# Nanobody design against a Bacteroidota general stress protein

The target is a general stress protein FMN-binding split barrel domain-containing protein from Bacteroidota, possibly just one domain of it.

Target sequence: MSIENLTHTKAIEKLKELSESARICMFCTNLTELPMNSRPMSLQECDNQGNLWFISSAESNKNFEIKEENKVQLFFMNNSNSEYLSIYGKAFIYKDKNTIEEQWSSLANAWFEEGKDDPKVTVIRVTPEETYYWDTKAGKFITMMSFVGAALTGSTTDNSDGVEGNLNIR

Starting nanobody, numbered sequentially along the chain: QVQLQESGGGLVQPGGSLRLSCAASGSTVSDFPNGWYRQPPGKQREWVATIHKSGKTNYADSVKGRFAISRDNAKNTVYLQMNDLKPEDTAVYYCNAVTPAFVSWGQGTQVTVSS

Folding the sequences together gives this model.
């Protein structure tokens, strides 16, 4: 398998493209425990810094687990496009009114009986550290994007199955 | 997958009433939150009302006191009772069912409030 490393800006653009196209991920916590805990979650946005934003309940088990260990694993799948995205990163929980207002979606009204003013509303930011994606333009392939550190590793060997790569951001 | 079908739209004079229905198949309406949304001409889809799994309801400020969302589990149907209709209520109305993994939408029903 060949690896293609993306520039910082292109890595964020690809991350945004794949995560927002899939919209739903399996959000995994307690990564050092087997089986790890996971549940589906809806992405609110992938911002221009590559952070992924979610709405979550302060009373959920995932919020408690993140407070104990903030390392998380996300899997996005878009079966229609045969696009898949694996994200390892760190989660941070926000409760402030401004962050909630910025990330609020009317669909979240389904989960919070007091709406955006519900005291249980929190926002989770996931900052990616290591990512892999599969894009089907030429078949199956695996591409790693690294968002840790300032190092940029670049090598490209394209094969008929696709493109893969690695990018360090920070 | 949940299949949703809206009905009950139509033309009504200001001050009038309509009841919209959202019939579900493939799942039970009480298992998940359900909502009504609307898309006015030339505008983005906006939230109208939600009925939670618990039966609690919430409304957008623009419809509070005039609209009522309800659920009939025996008929597997969600309703939106719309009273005291105004021209600004003119829109295509959509119902949805929300699960942790996806949102299912109906096809929409047109409501036109015109004198």
């Amino acid at each position: 398998m060949s690896i293609e490393n993306l520039t910082h800006t292109k890595a964020i653009e690809k991350l945004k493209e794949l995560s927002e196209s899939a919209r739903i991920c399996m959000f995994c916590t307690n990564l050092t425990e087997l089986p790890m805990n996971s549940r589906p979650m809806s992405l609110q946005e992938c911002d221009n810094q590559g952070n992924l934003w979610f709405i979550s309940s302060a009373e959920s088990n995932k919020n408690f687990e993140i407070k104990e260990e903030n390392k998380v694993q996300l899997f996005f799948m878009n079966n229609s496009n045969s696009e898949y995205l694996s994200i390892y990163g760190k989660a941070f929980i926000y409760k402030d009114k401004n962050t909630i207002e910025e990330q609020w979606s009317s669909l979240a009204n389904a989960w919070f009986e007091e709406g955006k003013d519900d005291p249980k509303v929190t926002v989770i930011r996931v900052t990616p550290e290591e990512t892999y994606y599969w894009d089907t333009k030429a078949g199956k392939f695996i591409t790693m994007m690294s968002f840790v550190g300032a190092a940029l590793t670049g090598s490209t060997t394209d094969n008929s199955d696709g493109v893969e790569g690695n990018l360090n951001i920070r | 997958q949940v299949q949703l079908q809206e009905s009950g739209g139509g033309l009504v004079q200001p001050g009038g009433s309509l009841r919209l229905s959202c019939a579900a198949s493939g799942s039970t309406v009480s298992d998940f939150p359900n909502g009504w949304y609307r898309q006015p001409p030339g505008k983005q889809r906006e939230w109208v009302a939600t009925i939670h799994k618990s039966g609690k309801t919430n409304y957008a400020d623009s419809v509070k006191g005039r609209f009522a969302i309800s659920r009939d589990n025996a008929k597997n149907t969600v309703y939106l009772q719309m009273n005291d209709l105004k021209p600004e209520d003119t829109a295509v109305y959509y119902c949805n069912a929300v699960t942790p993994a996806f949102v299912s939408w109906g096809q929409g029903t047109q409501v036109t409030v015109s004198s």

All structures and outcomes here are computed predictions, and none has been tested by experiment.

Design 1. What does Ser54→Arg do in the nanobody's CDR2? Result: Predicted affinity falls sharply from that of the starting design, which is kept. Ser54 hydrogen-bonds to the target's Glu113, whereas the arginine version has no reliable pose. Arginine could in principle pair with glutamate, but it may be too long for a contact that suits serine.

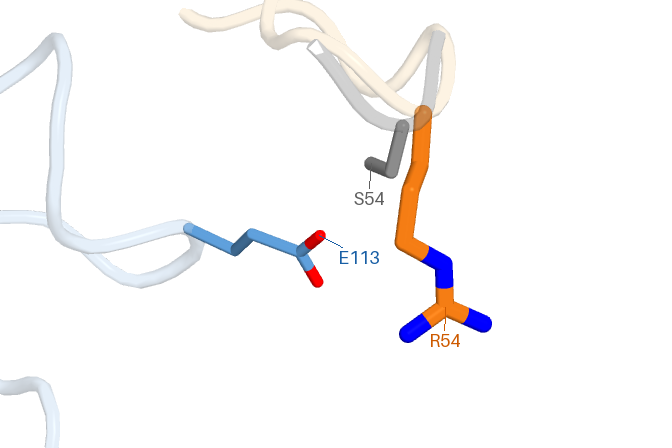
Ser54→Arg beside the target's Glu113, with the old side chain gray, the new one orange and target residues blue. Dashes in these pictures mark polar contacts in a single prediction; a bond that most other predictions lack is treated as absent in the text.

Design 2. How does His52→Lys + Ala101→Trp, in CDR2 and CDR3, compare with the start? Result: The pair is predicted to be very harmful. His52 lies against the target's Ala110 and Glu113 and hydrogen-bonds to the Ala110 backbone, while Ala101 touches the target's Pro40. The model cannot place the variant with confidence, and either change could be responsible.

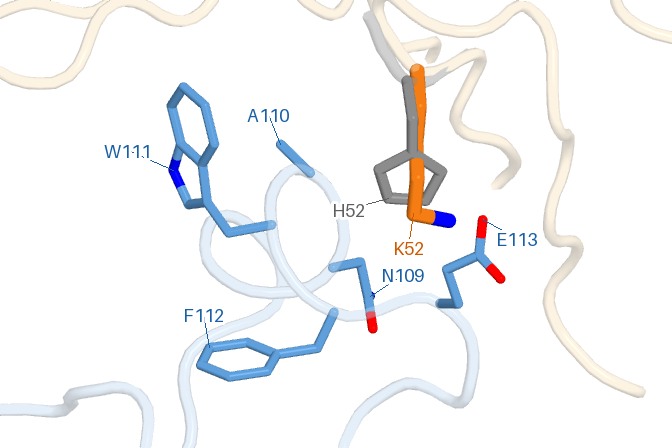
His52→Lys near target residues Asn109 to Glu113.

Design 3. What happens with Pro100→Gln in CDR3? Result: This change is predicted to strengthen binding, giving a new best design so far. Proline rests against the target's Trp111, while glutamine hydrogen-bonds to it through its own backbone. The nanobody's Ala101 also reaches the target's Met41, and its Phe102 reaches Ile24. Removing proline frees a backbone NH and loosens the loop, which may matter more than the glutamine side chain itself.

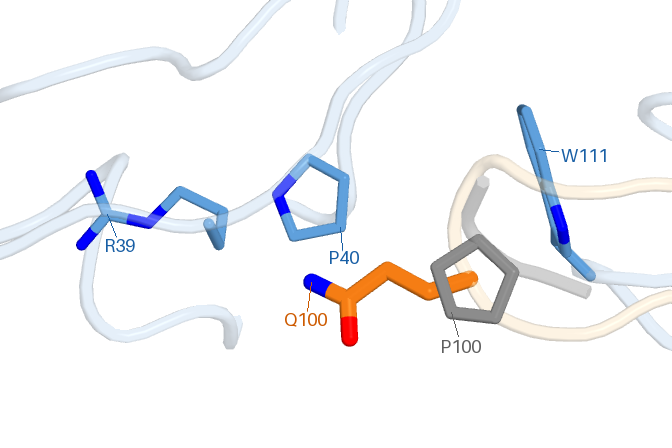
Pro100→Gln with the target's Arg39, Pro40 and Trp111.

Design 4. With Gln100 in place, what comes of Pro33→Ile + Ala101→Leu? Result: The design underperforms badly in silico. Pro33, in CDR1, sits against the target's Ala110, and Ala101 now fits against a target strand at Pro40, Met41 and Ser42. No dependable pose emerges for the variant. Either branched side chain might crowd its site.

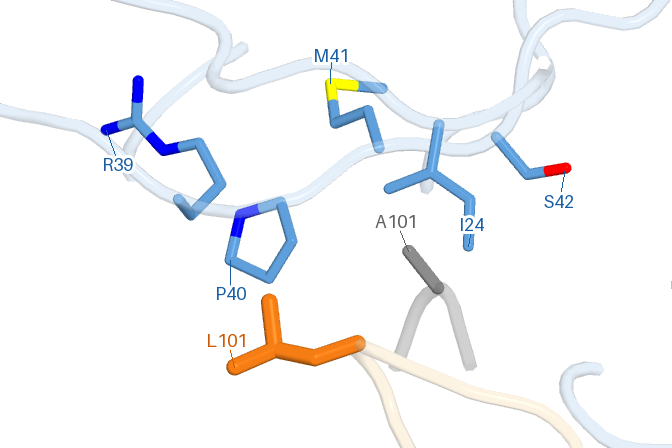
Ala101→Leu, overlaid on the earlier pose, with the target's Ile24 and Arg39 to Ser42.

Design 5. And what about Ala101→Gly alone? Result: Glycine is expected to reduce affinity relative to design 3. Alanine's contacts with the target's Pro40, Met41 and Ser42 give way to an uncertain pose. Its methyl group probably both fills a small space and restrains the loop.

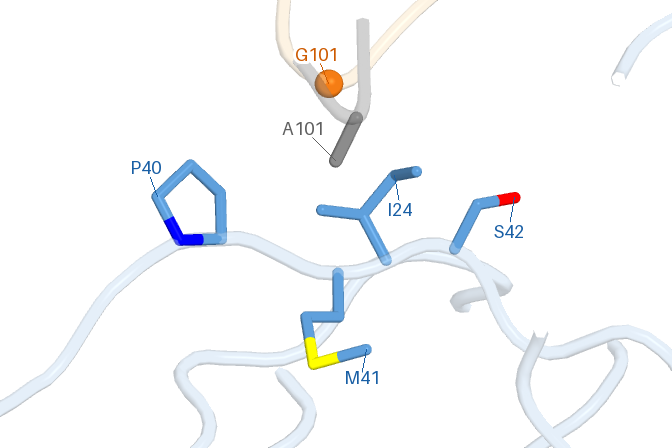
Ala101→Gly with the target's Ile24, Pro40, Met41 and Ser42.

Design 6. How does Thr50→Val + Thr99→Tyr fare? Result: It outperforms design 3 in silico and becomes the best design so far. In CDR2, Thr50 only grazes the target's Asn109 and Ala110, whereas valine settles against Ala110. Trading a hydroxyl for a methyl plausibly suits that nonpolar spot. Position 99, in CDR3, has no lasting target contact either way, although an indirect effect remains possible. The nanobody's His52 gains a hydrogen bond to the Asn109 backbone, while its Lys56, Val98 and Trp105 each lose a contact.

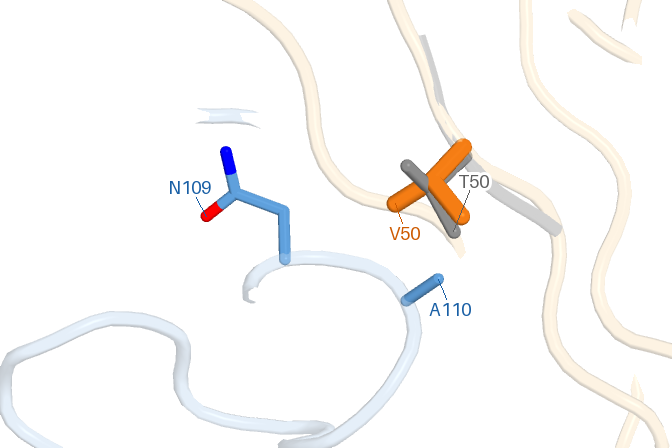
Thr50→Val with the target's Asn109 and Ala110.

Design 7. Building on design 6, what is the effect of Pro33→Phe + His52→Ser? Result: Predicted affinity drops steeply. Both original residues touch the target's Ala110, and His52 also meets Glu113 and bonds to the Asn109 backbone. The variant's placement is unreliable. Serine may be too short to replace histidine, or phenylalanine too bulky to replace proline.

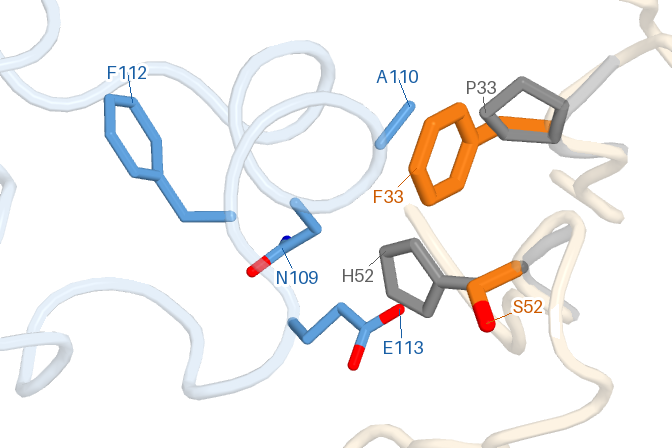
Pro33→Phe + His52→Ser, overlaid on the earlier pose, with the target's Asn109, Ala110, Phe112 and Glu113.

Design 8. What follows from Ala101→Trp + Val103→Trp in CDR3? Result: These changes are predicted to weaken binding greatly. Ala101 touches the target's Ile24, Pro40, Met41 and Ser42, but tryptophan keeps only Pro40. Trp103 retains valine's contact with the target's Leu107 and adds Trp111. The backbone hydrogen bond to Trp111 shifts from the nanobody's Gln100 to Tyr99, Phe102 leaves the target's Ile24, and His52 loses its bond to Asn109. The added bulk seems to push the loop out of position.

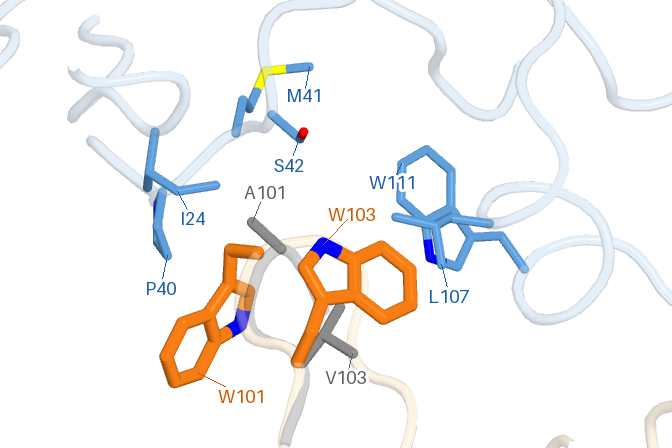
Ala101→Trp + Val103→Trp with the target's Ile24, Pro40 to Ser42, Leu107 and Trp111.

Design 9. Where does His52→Phe + Gln100→Pro lead? Result: The pair underperforms design 6 in silico. Phenylalanine keeps histidine's contacts with the target's Ala110 and Glu113 and adds Phe112, but its ring cannot hydrogen-bond to the Asn109 backbone. Proline gives up the backbone bond to the target's Trp111, in keeping with design 3. The nanobody's Ser54 also loses its bond to Glu113, and a new salt bridge from Lys56 to that glutamate apparently fails to compensate.

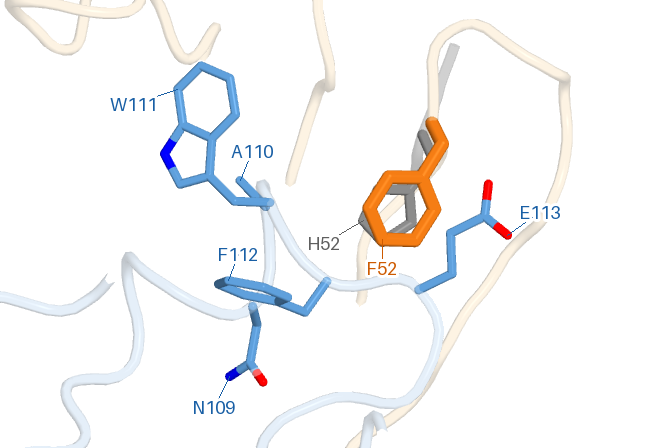
His52→Phe near target residues Asn109 to Glu113.

Design 10. What does Asn34→Thr + Asn58→Leu bring? Result: The combination is expected to enhance affinity, and it replaces design 6 as the best design so far. Position 34, in CDR1, makes no persistent target contact before or after. In CDR2, Asn58 hydrogen-bonds to the backbone of the target's Glu113, while leucine lies across Asn109, Glu113 and Glu114. Even polar residues have carbon atoms to pack against, so broader contact may outweigh the lost bond, though neither change is tested alone. The nanobody's Tyr37 moves its hydrogen bond from the backbone of the target's Ser106 to the side chain, and His52 gains contact with Phe112.

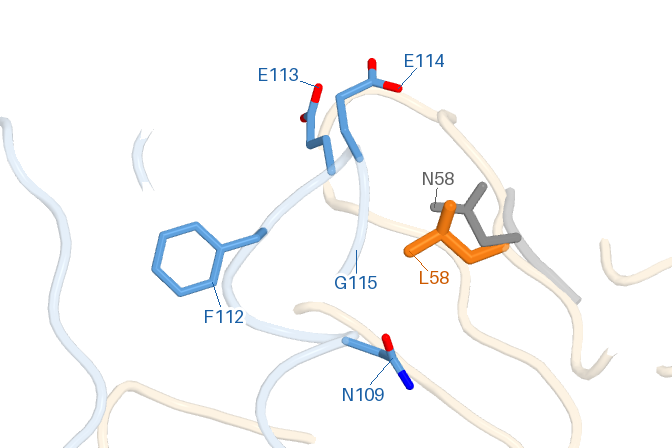
Asn58→Leu with the target's Asn109 and Phe112 to Gly115.

Design 11. Starting from design 10, how does Leu58→Asp + Val98→Met perform? Result: Binding is predicted to weaken substantially. Leu58 covers the target's Asn109, Glu113 and Glu114, and Val98, in CDR3, touches its Leu107 and Ala110. The variant yields no trustworthy pose. Aspartate beside two glutamates is probably repelled, and methionine may also be too long for valine's place.

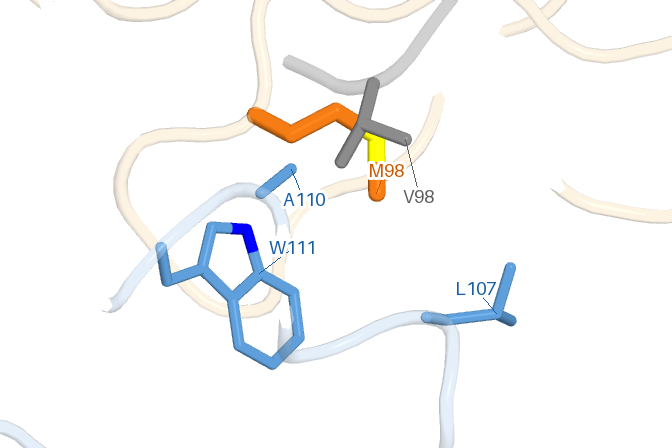
Val98→Met with the target's Leu107, Ala110 and Trp111.

Design 12. What does His52→Leu do on its own? Result: It is predicted to be severely harmful. Histidine bonds to the target's Asn109 backbone and lies against Ala110, Phe112 and Glu113, but with leucine the model settles on no convincing arrangement. Alongside the lysine, serine and phenylalanine variants, this suggests that the site favors a flat ring that can also hydrogen-bond.

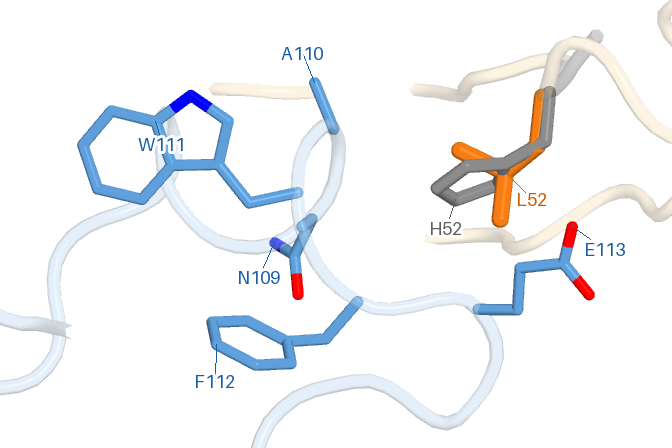
His52→Leu, overlaid on the earlier pose, with target residues Asn109 to Glu113.

Design 13. How about Ser54→Ala + Leu58→Lys? Result: Predicted affinity falls far below that of design 10. Alanine lacks serine's hydroxyl and loses the hydrogen bond to the target's Glu113. Lysine keeps only Glu114 of leucine's three partners and forms no salt bridge. As in design 1, putting a positive charge near these glutamates does not guarantee a gain.

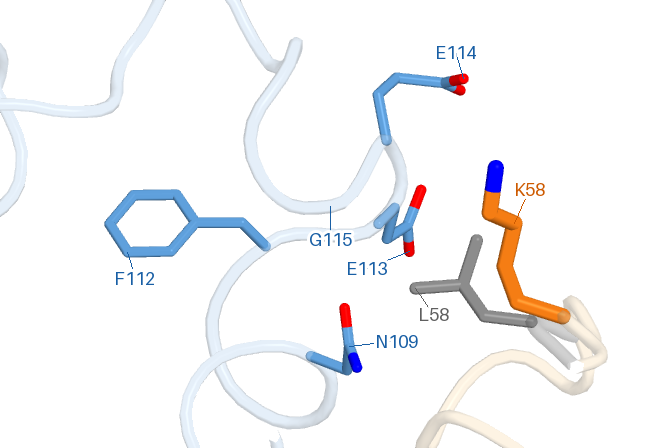
Leu58→Lys with the target's Asn109 and Phe112 to Gly115.

Design 14. What is the outcome of Pro33→Leu + Val103→Met? Result: The pair is expected to reduce affinity greatly. Leu33 still touches the target's Ala110, and Met103 keeps Leu107 while adding Trp111. The nanobody's Tyr37, however, loses its hold on the target's Ser106, and Val98 trades Leu107 for Trp111. A shift along the target's helix may be the cause, but the contacts do not clearly explain so large a loss.

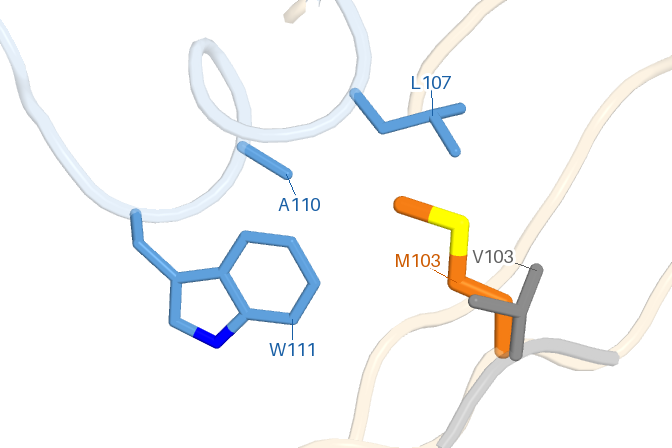
Val103→Met with the target's Leu107, Ala110 and Trp111.

Design 15. What happens with Val50→Ile + Ser54→Gly? Result: This design underperforms in silico, and design 10 is kept. Isoleucine touches the target's Asn109 and Ala110 just as valine does. Glycine loses the hydrogen bond to the target's Glu113, and the nanobody's His52 slips off Phe112. The missing hydroxyl is a plausible cause, though isoleucine may contribute.

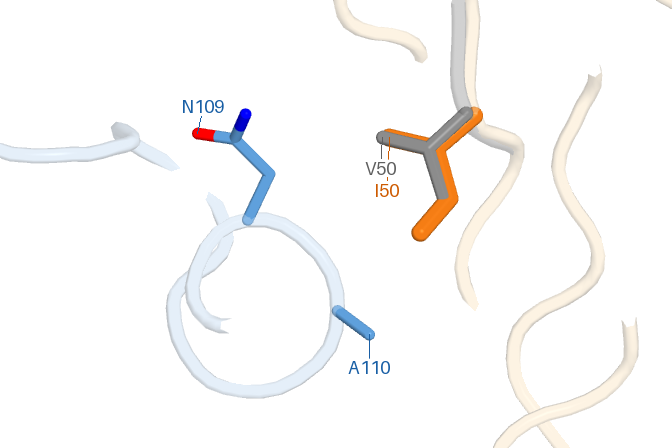
Val50→Ile with the target's Asn109 and Ala110.

The best design overall is design 10, which carries Asn34→Thr + Thr50→Val + Asn58→Leu + Thr99→Tyr + Pro100→Gln. It far outperforms the start in silico, and its interface is modelled with confidence.

Final sequence: QVQLQESGGGLVQPGGSLRLSCAASGSTVSDFPTGWYRQPPGKQREWVAVIHKSGKTLYADSVKGRFAISRDNAKNTVYLQMNDLKPEDTAVYYCNAVYQAFVSWGQGTQVTVSS

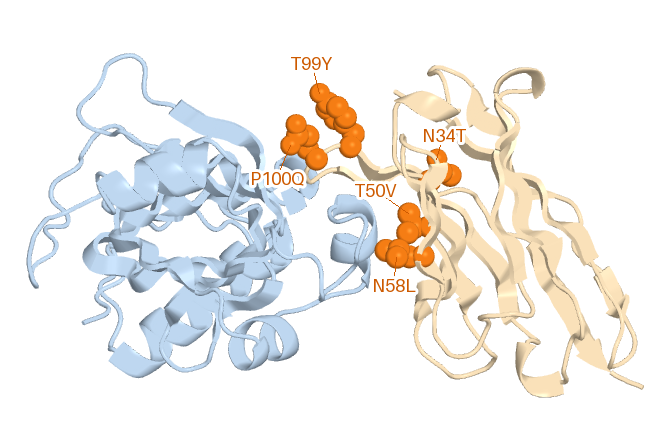
The final complex, with the target pale blue, the nanobody pale orange and the side chains that differ from the start as orange spheres.

What does this target want from a binder? Along its helix from Ser106 to Trp111, the predictions favor compact nonpolar side chains: the nanobody's Pro33, Val50, Val98 and Val103. Framework residues Tyr37 and Trp47, never varied here, meet the same helix at Ser106.

Around the target's loop at Phe112 to Glu114, they favor a hydrogen-bonding ring at nanobody position 52, a small hydroxyl at 54 for Glu113, and leucine at 58. The nanobody's Lys56 forms a salt bridge with Glu114. In CDR3, they favor a backbone at 100 that is free to bond to the target's Trp111, followed by alanine at 101, which fits with Phe102 against the target's strands at Ile24 and Pro40.

The predictions argue against replacing the nanobody's His52 or Ser54, and against proline at 100 or glycine at 101. On evidence from paired changes only, they also disfavor charge at 58 and extra bulk at 33, 98, 101 or 103.